# Side-chain substitutions in a minibinder against a tardigrade glutathione S-transferase

A tryptophan at the very end of the target chain is the most distinctive residue of this site, which also includes several other aromatic and charged side chains. The target is a glutathione S-transferase 1-like protein from Paramacrobiotus metropolitanus, and the binder is a helical miniprotein of 66 residues. All structures and outcomes here are computed predictions about the interface, not measurements.

Target sequence: MATKYVYHYFNGQGRGEAVRWIFALAGEDFVDHRIDAAEWPEFRSQTPFGTLPFLEVDGKILGESLTIQRFLARRFGLVGSNEWEHARVDELVDYVTAKAEQVREHYLKAAETPLTKLQDMLAQNDKGEGYFVGQAPTWADIAITCYLDTIENFEQGFLAKYPTLKAYRERVRNYKGIKDWIAKRPKTAW

Starting binder sequence: MEELRERFEDLFEEVRELLKEGDFEEARDEIEDFREDIKDDEYAPRFEKPISYLYFRLQEAIARAN

Backbone model:
């Protein structure tokens, strides 16, 4: 019997969109339950920590965005092909998650050093023409591309200074599953 | 464009501090003042999205306080 996934987050991208991309990349069905501000006070008591997101897996409840992402990425095999690659994927996710918070707190001045670093790291795999680890997207590529999307949503064209990352962002966004998800998802400002 | 970005960065930091202190009405006022101040600037459309983000943060902060 197929596992039933119900994902609960606000009606927006924010810290919750990466989970949706993980489902899309894996080709796994899920219920995309979007909670608006009017619903939130009543819904809050159903959450494991008084916050969103949370995930139901056949009725079992898991909170915390990064934990949900890691759980799904492991389950769907989006973590690299060996122990070293697993470690590199985790390193990238931890790094970029922290840097995404810095941009949310301090705007785009917080992005220049991380973008330079990420572009240099990308260049070390397949001459920058592929993904960060291995030969196919992992959940690190999802986390990184959501970070790049946040930056571009703040200022369209900001990535022109980072041409390898700019091309990379389009490569991930056009990957099978992710491309279809982006086309069909609700349009939200954030 | 560069001067407007720097001014927006200053606003972004100011709003962050106001939200941390729970000064939600003042945060809203600062965002609205910036928006009004730049409304006729040729680069104003480039700030529609970043300004909407500040309102989004304000809404999040109000929700957490409740």
């Amino acid at each position: 019997m197929a596992t039933k996934y119900v994902y609960h987050y606000f009606n927006g991208q924010g810290r919750g969109e990466a989970v949706r991309w993980i489902f899309a990349l894996a080709g796994e069905d899920f219920v995309d339950h979007r909670i608006d501000a009017a619903e939130w006070p009543e819904f809050r008591s159903q959450t494991p920590f008084g916050t969103l997101p949370f995930l139901e897996v056949d009725g079992k409840i898991l909170g915390e965005s990064l934990t949900i992402q890691r759980f799904l990425a492991r389950r769907f095999g989006l973590v690299g092909s060996n122990e070293w690659e697993h470690a590199r994927v985790d390193e990238l996710v931890d790094y970029v998650t922290a840097k995404a918070e810095q941009v949310r707190e301090h705007y785009l001045k917080a992005a220049e050093t991380p973008l330079t670093k990420l572009q240099d790291m990308l260049a070390q795999n397949d001459k920058g023409e592929g993904y960060f680890v291995g030969q196919a997207p992992t959940w690190a590529d999802i986390a990184i591309t959501c970070y790049l999307d946040t930056i571009e949503n703040f200022e369209q064209g900001f990535l022109a200074k980072y041409p390898t990352l700019k091309a990379y962002r389009e490569r991930v966004r056009n990957y099978k599953g992710i491309k279809d998800w982006i086309a069909k998802r609700p349009k939200t400002a954030w | 464009m560069e001067e407007l970005r720097e001014r927006f960065e200053d606003l972004f930091e100011e709003v962050r501090e106001l939200l941390k202190e729970g000064d939600f009405e003042e945060a809203r006022d600062e965002i609205e003042d910036f928006r009004e101040d730049i409304k006729d600037d040729e680069y104003a459309p480039r700030f529609e999205k970043p300004i909407s983000y500040l309102y989004f943060r304000l809404q999040e902060a109000i929700a957490r306080a409740n």

The starting design meets the target through its first and third helices. Helix 1 lies along the target's Arg104 to Lys109 segment, while helix 3 runs past target Asn153, Phe154 and Trp190 toward Arg15. Each variant is made from, and compared with, the best design so far, called the incumbent.

## 1. Y53I

With Y53I, the modelled interface deteriorates sharply, and the starting design remains the incumbent. Binder Tyr53, in helix 3, rests against target Arg104, Phe154 and Trp190. Isoleucine keeps the aromatic partners and touches Asn153 instead of Arg104. Binder Phe56 gains contact with target Phe10, but Pro50 leaves target Tyr107, and the hydrogen bonds from binder Glu13 to His106 and from Ser52 to Trp190 disappear. These scattered losses suggest that a short, branched side chain seats the binder differently from a broad ring.

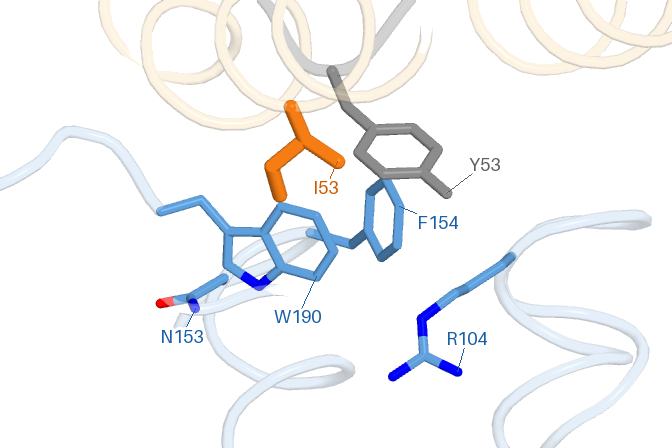
Y53I beside target Arg104, Asn153, Phe154 and Trp190, with the old side chain in gray, the new one in orange and target residues in blue. The close-ups each come from a single predicted structure, whose polar contacts are dashed; the discussion ignores those that don't recur across predictions.

## 2. R46K+E60I

R46K+E60I scores about level with the incumbent and is not kept. Both arginine and lysine at binder position 46 only graze target Phe154. Further along helix 3, Glu60 gives up its salt bridge with target Arg15, and isoleucine lies against Phe10 instead. The nonpolar contact may offset the lost charge pair.

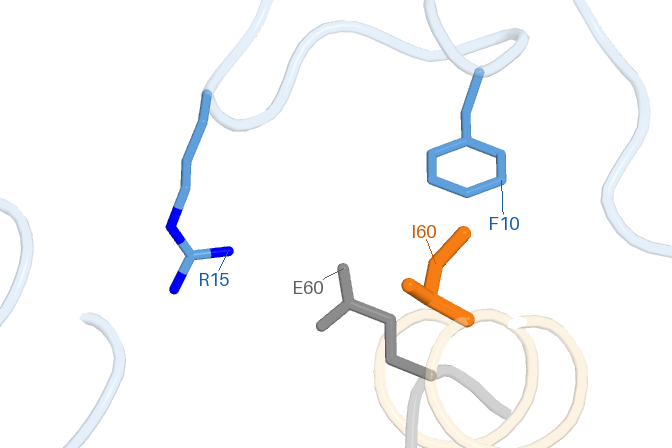
E60I with target Phe10 and Arg15.

## 3. E9S+F12Q+P50F

E9S+F12Q+P50F is a far poorer predicted binder and is discarded. In the incumbent, binder Glu9, Phe12 and Pro50 all touch target Tyr107. Phe12 and Pro50 also meet Phe154, and Phe12 spans Arg104 to His106. The variant cannot be placed reliably on the target, so its contacts are unknown. Altering so many neighbours of Tyr107 plausibly disrupts a shared nonpolar patch, but no single substitution can be blamed.

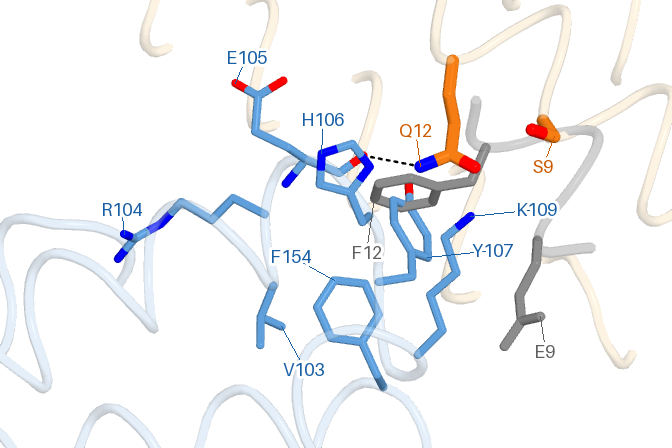
F12Q and E9S near target Arg104 to Tyr107, Lys109 and Phe154.

## 4. F12I

Predicted binding is essentially unchanged by F12I, and the incumbent stands. Of the broad target surface covered by binder Phe12, isoleucine retains only His106. The contacts do not explain why this costs so little, but a bulky aliphatic residue appears able to stand in for the ring.

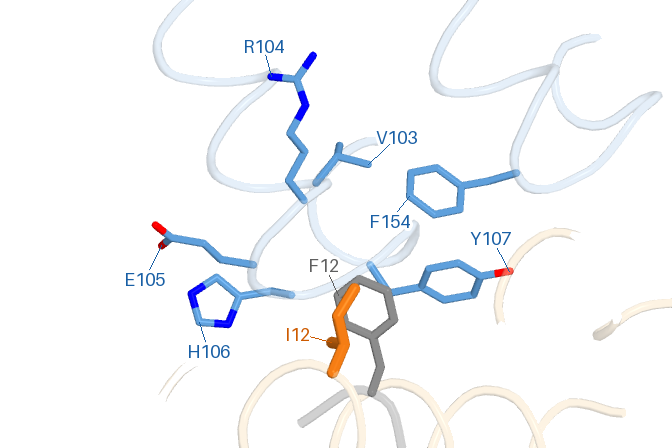
F12I beside target Val103 to Tyr107 and Phe154.

## 5. R16E+E60Q

R16E+E60Q is expected to hurt greatly and is not adopted. Binder Arg16, in helix 1, lies against target Glu105 and His106, while Glu60 pairs with target Arg15. No dependable binding arrangement emerges for the variant. Since variant 2 loses the same salt bridge without evident harm, repulsion between the new Glu16 and target Glu105 is a reasonable suspect, although it is not tested alone.

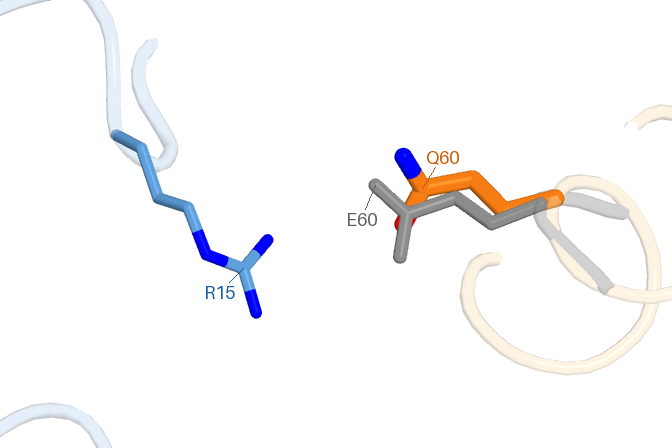
E60Q near target Arg15, with the variant laid onto the earlier design's pose.

## 6. Y53Q

Y53Q scores far below the incumbent, so tyrosine stays. With glutamine in place of the ring that meets target Arg104, Phe154 and Trp190, the binder's position on the target becomes uncertain. A flexible amide offers little nonpolar surface, while the isoleucine of variant 1 is nonpolar but differently shaped. Together, these single substitutions suggest that position 53 needs a large, flat side chain.

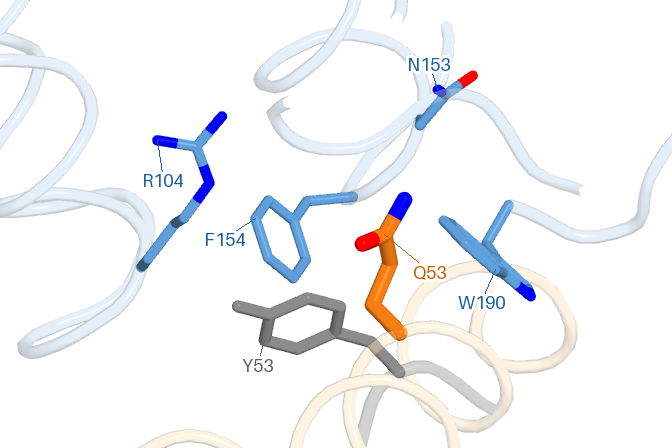
Y53Q with target Arg104, Asn153, Phe154 and Trp190.

## 7. E17D+R35E

The modelled interface improves with E17D+R35E, which becomes the incumbent. Neither binder position 17, in helix 1, nor position 35, in helix 2, contacts the target consistently before or after. Elsewhere, binder Lys20 forms a salt bridge with target Glu105 as Arg57 loses its own, and Tyr53 moves off target Arg104. The effect seems indirect, and the contacts do not reveal which substitution is responsible.

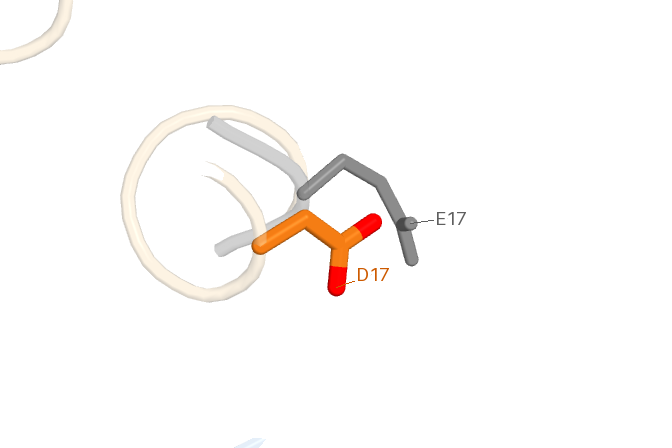
E17D, with no target residue close enough to be drawn.

## 8. R16V+F56Y+R57E

R16V+F56Y+R57E is predicted to boost binding, and all three substitutions are carried forward. In the preceding incumbent, binder Arg16 makes a salt bridge and a backbone hydrogen bond with target Glu105, whereas valine keeps only nonpolar contact there. Binder Tyr56 rests on target Trp190, as phenylalanine did. At position 57, a hydrogen bond to the backbone of target Arg104 gives way to a salt bridge with Arg15.

Other helix 3 residues also engage: Tyr53 regains target Arg104, Glu60 meets Phe10, and Arg64 forms a backbone hydrogen bond with Arg44. An acid plausibly suits the space near target Arg15 and Arg104 better than another arginine, but the gain belongs to the set as a whole.

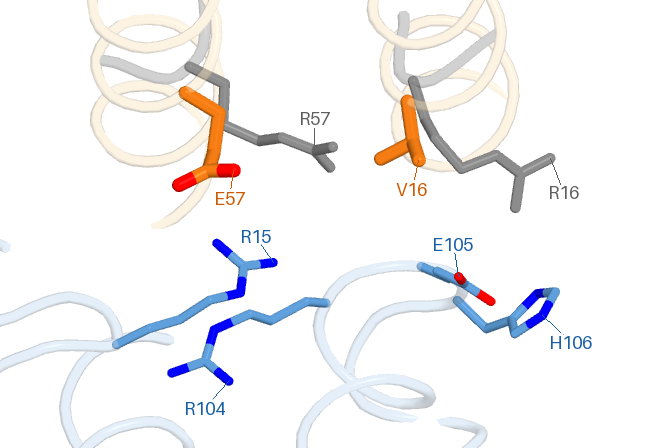
R16V and R57E with target Arg15, Arg104, Glu105 and His106.

## 9. E13R+K49L

E13R+K49L is predicted to diminish binding substantially and is dropped. Binder Glu13 hydrogen-bonds to target His106 and pairs with Lys109. Arginine loses these interactions and brings a positive charge close to that lysine, which binder Glu9 also stops touching. At position 49, leucine still meets target Asn153 but cannot make the side-chain hydrogen bond that lysine does. Charge repulsion is a likely contributor, though the two effects cannot be separated.

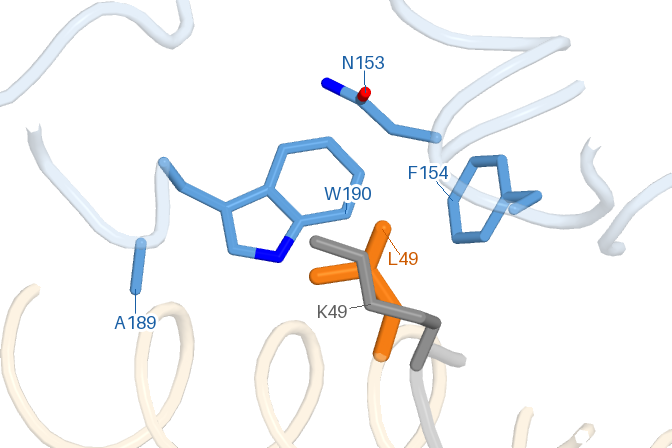
K49L beside target Asn153, Phe154, Ala189 and Trp190.

## 10. Y53L+A63F+R64E

Y53L+A63F+R64E leaves the modelled interface much worse, and none of it is retained. Binder Leu53 keeps target Phe154 and Trp190 but not Arg104. Phe63 extends alanine's contact with target Ala37 to Phe10 and Trp40, and adds a backbone hydrogen bond to Trp40. Glu64 preserves the contacts with target Phe10 and Arg44 but lacks arginine's hydrogen bond to the Leu52 backbone. Given variants 1 and 6, losing the ring at position 53 could account for the decline, leaving the merit of Phe63 unresolved.

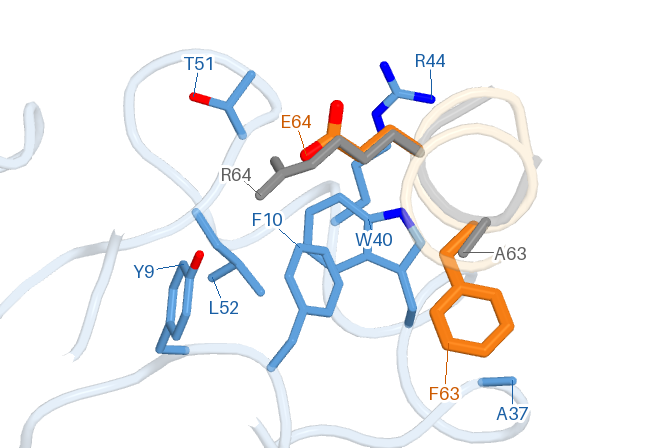
R64E and A63F among target Phe10, Ala37, Trp40, Arg44 and Leu52.

## 11. K49L+Y53G+R64K

K49L+Y53G+R64K falls far below the incumbent in predicted binding and is set aside. Binder Leu49 loses the hydrogen bond to target Asn153 while gaining contact and a backbone hydrogen bond with Trp190. Gly53 hardly reaches Trp190, and Lys64 only brushes target Trp40 and Arg44.

Binder Tyr56 now meets target Gly14 and Glu57 pairs with Arg104, but Glu9, Pro50 and Ala63 lose target Lys109, Tyr107 and Ala37, respectively. Removing the side chain at position 53 probably leaves a gap, and glycine may also loosen the helix, though the other substitutions could contribute.

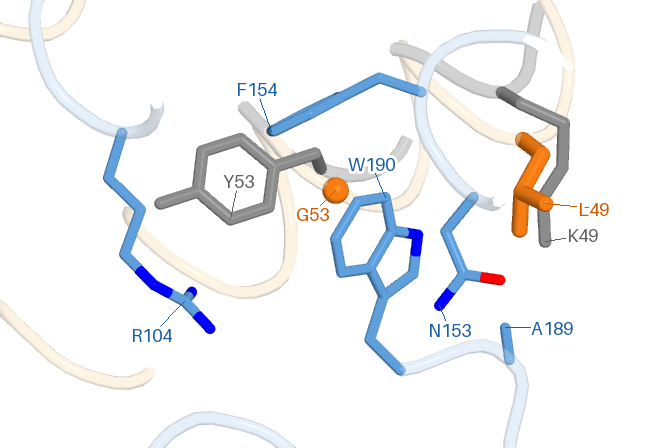
K49L and Y53G with target Arg104, Asn153, Phe154, Ala189 and Trp190.

## 12. Y56R+E57I

Y56R+E57I is expected neither to help nor to hurt appreciably, so the incumbent is kept. Binder Arg56 stays against target Trp190, as a guanidinium group readily can, and adds a hydrogen bond to the Asn11 backbone. Ile57 forfeits the salt bridge with target Arg15 and finds no lasting partner. Binder Lys49 gains a hydrogen bond to the backbone of target Ala189, while Tyr53 leaves Arg104 and Glu60 leaves Phe10. Gains and losses may cancel, and the Glu57 salt bridge appears replaceable.

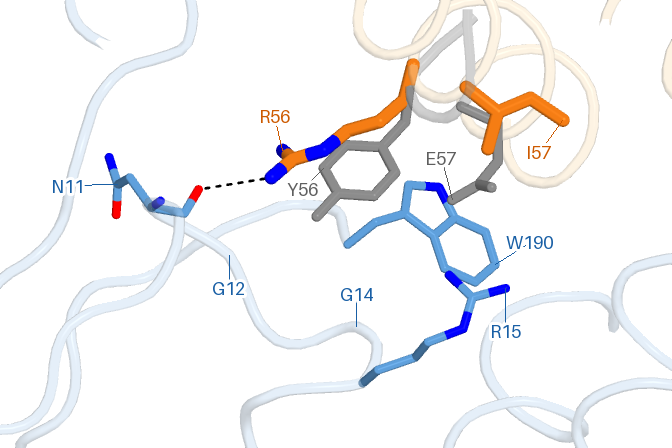
Y56R and E57I near target Asn11, Gly14, Arg15 and Trp190.

## 13. F12G+K49Q

The modelled interface deteriorates markedly with F12G+K49Q, which is not carried forward. Binder Gly12 makes only marginal contact with target Glu105 and Tyr107, abandoning most of the surface that phenylalanine covers. Gln49 preserves the hydrogen bond to target Asn153 and adds contact with Trp190 and a hydrogen bond to the Ala189 backbone. Binder Glu60 also pairs with target Arg15. Because position 49 remains well engaged, the loss of bulk at position 12 is the likelier cause.

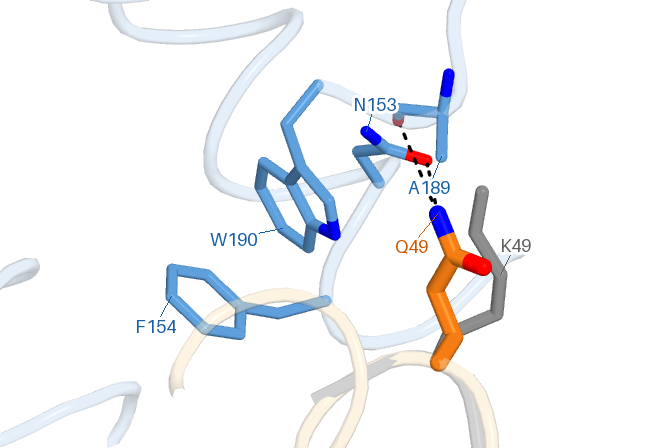
K49Q with target Asn153, Phe154, Ala189 and Trp190.

## 14. R64L

R64L is a better predicted binder and becomes the incumbent. Near the end of helix 3, binder Arg64 touches target Phe10, makes a backbone hydrogen bond with Arg44 and donates a hydrogen bond to the Leu52 backbone. Leucine loses the Leu52 bond, keeps the others and adds contact with Trp40. This isolated gain suggests that the aromatic patch formed by Phe10 and Trp40 prefers a nonpolar side chain. Removing a positive charge near target Arg44 may help too.

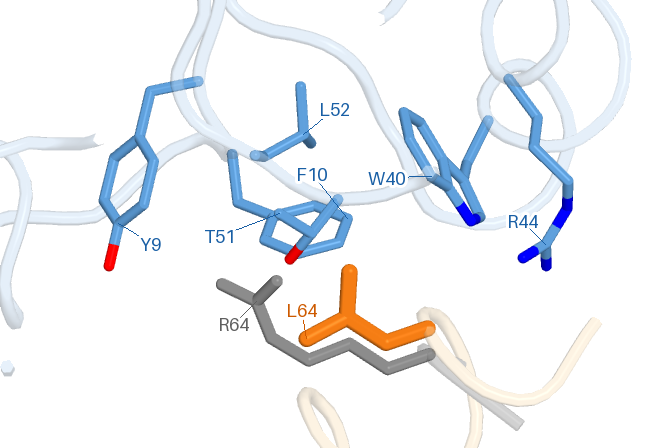
R64L among target Phe10, Trp40, Arg44 and Leu52.

## 15. F12K+E57Y

F12K+E57Y is expected to hurt severely and is rejected. It replaces binder Phe12, which covers target Arg104 to Tyr107 and Phe154, and Glu57, which pairs with target Arg15. The prediction no longer settles on a trustworthy complex. Variant 12 tolerates the loss of Glu57, so a charged lysine in the nonpolar contact at position 12 is the more probable cause, although Tyr57 is not tested separately.

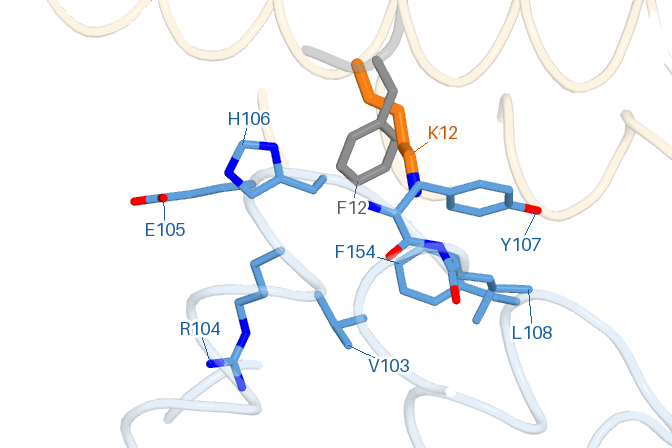
F12K near target Val103 to Leu108 and Phe154, with the variant laid onto the earlier design's pose.

## 16. A65K

A65K scores much the same as the incumbent and is not adopted. Binder Ala65, the penultimate residue, only skims target Arg44, and Lys65 makes a backbone hydrogen bond with it. Such a bond does not call for a particular side chain, which may explain the lack of benefit.

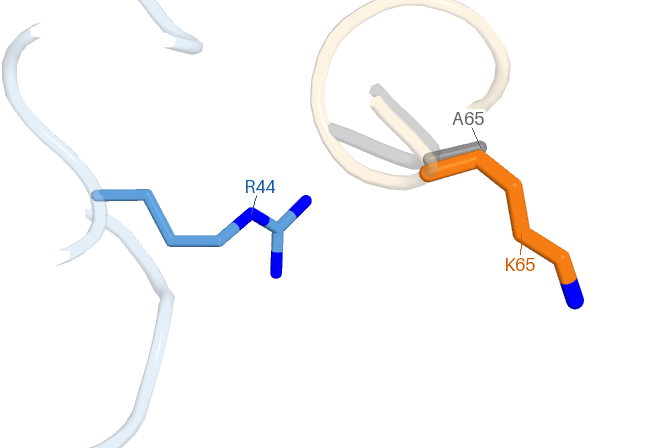
A65K beside target Arg44.

## Final design

The best design is variant 14, which carries R16V+E17D+R35E+F56Y+R57E+R64L. It is a far better predicted binder than the starting design, and its interface is modelled with confidence.

Final binder sequence: MEELRERFEDLFEEVVDLLKEGDFEEARDEIEDFEEDIKDDEYAPRFEKPISYLYYELQEAIALAN

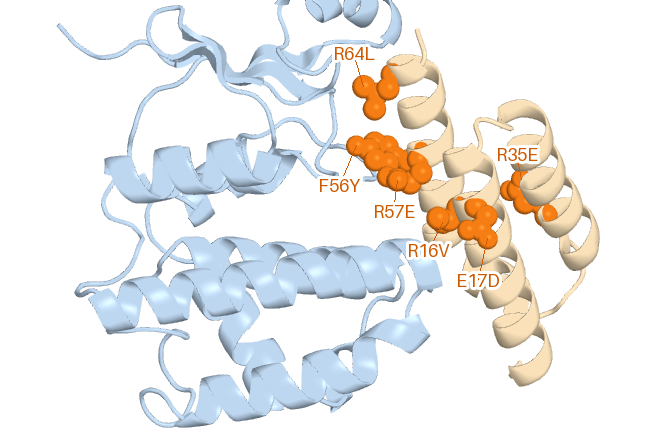
The final complex, with the target in pale blue, the binder in pale orange and side chains that differ from the start as orange spheres.

## What the predictions favor

The predictions favor bulky side chains at the centre of the interface. Binder position 53 does best as tyrosine against target Phe154 and Trp190, and every replacement tried, none of them aromatic, belongs to a much poorer variant. Position 12 accepts phenylalanine or isoleucine beside the target's Arg104 to Tyr107 segment, whereas variants with glycine, glutamine or lysine there fare badly. At position 64, leucine is preferred to arginine against target Phe10 and Trp40.

Around these contacts, the favored design matches the target's polar groups, although the evidence comes from combined substitutions. Binder Glu13 faces target His106 and Lys109, Lys49 hydrogen-bonds to Asn153, and Val16 and Lys20 meet Glu105. Positions 56, 57 and 60 appear more adaptable, with Tyr56 on target Trp190, Glu57 paired with Arg15, and Glu60 against Tyr9 and Phe10. The predictions argue against removing the ring at position 53 or putting a tiny or polar residue at position 12 and, more tentatively, against a positive charge at position 13 or a negative one at position 16.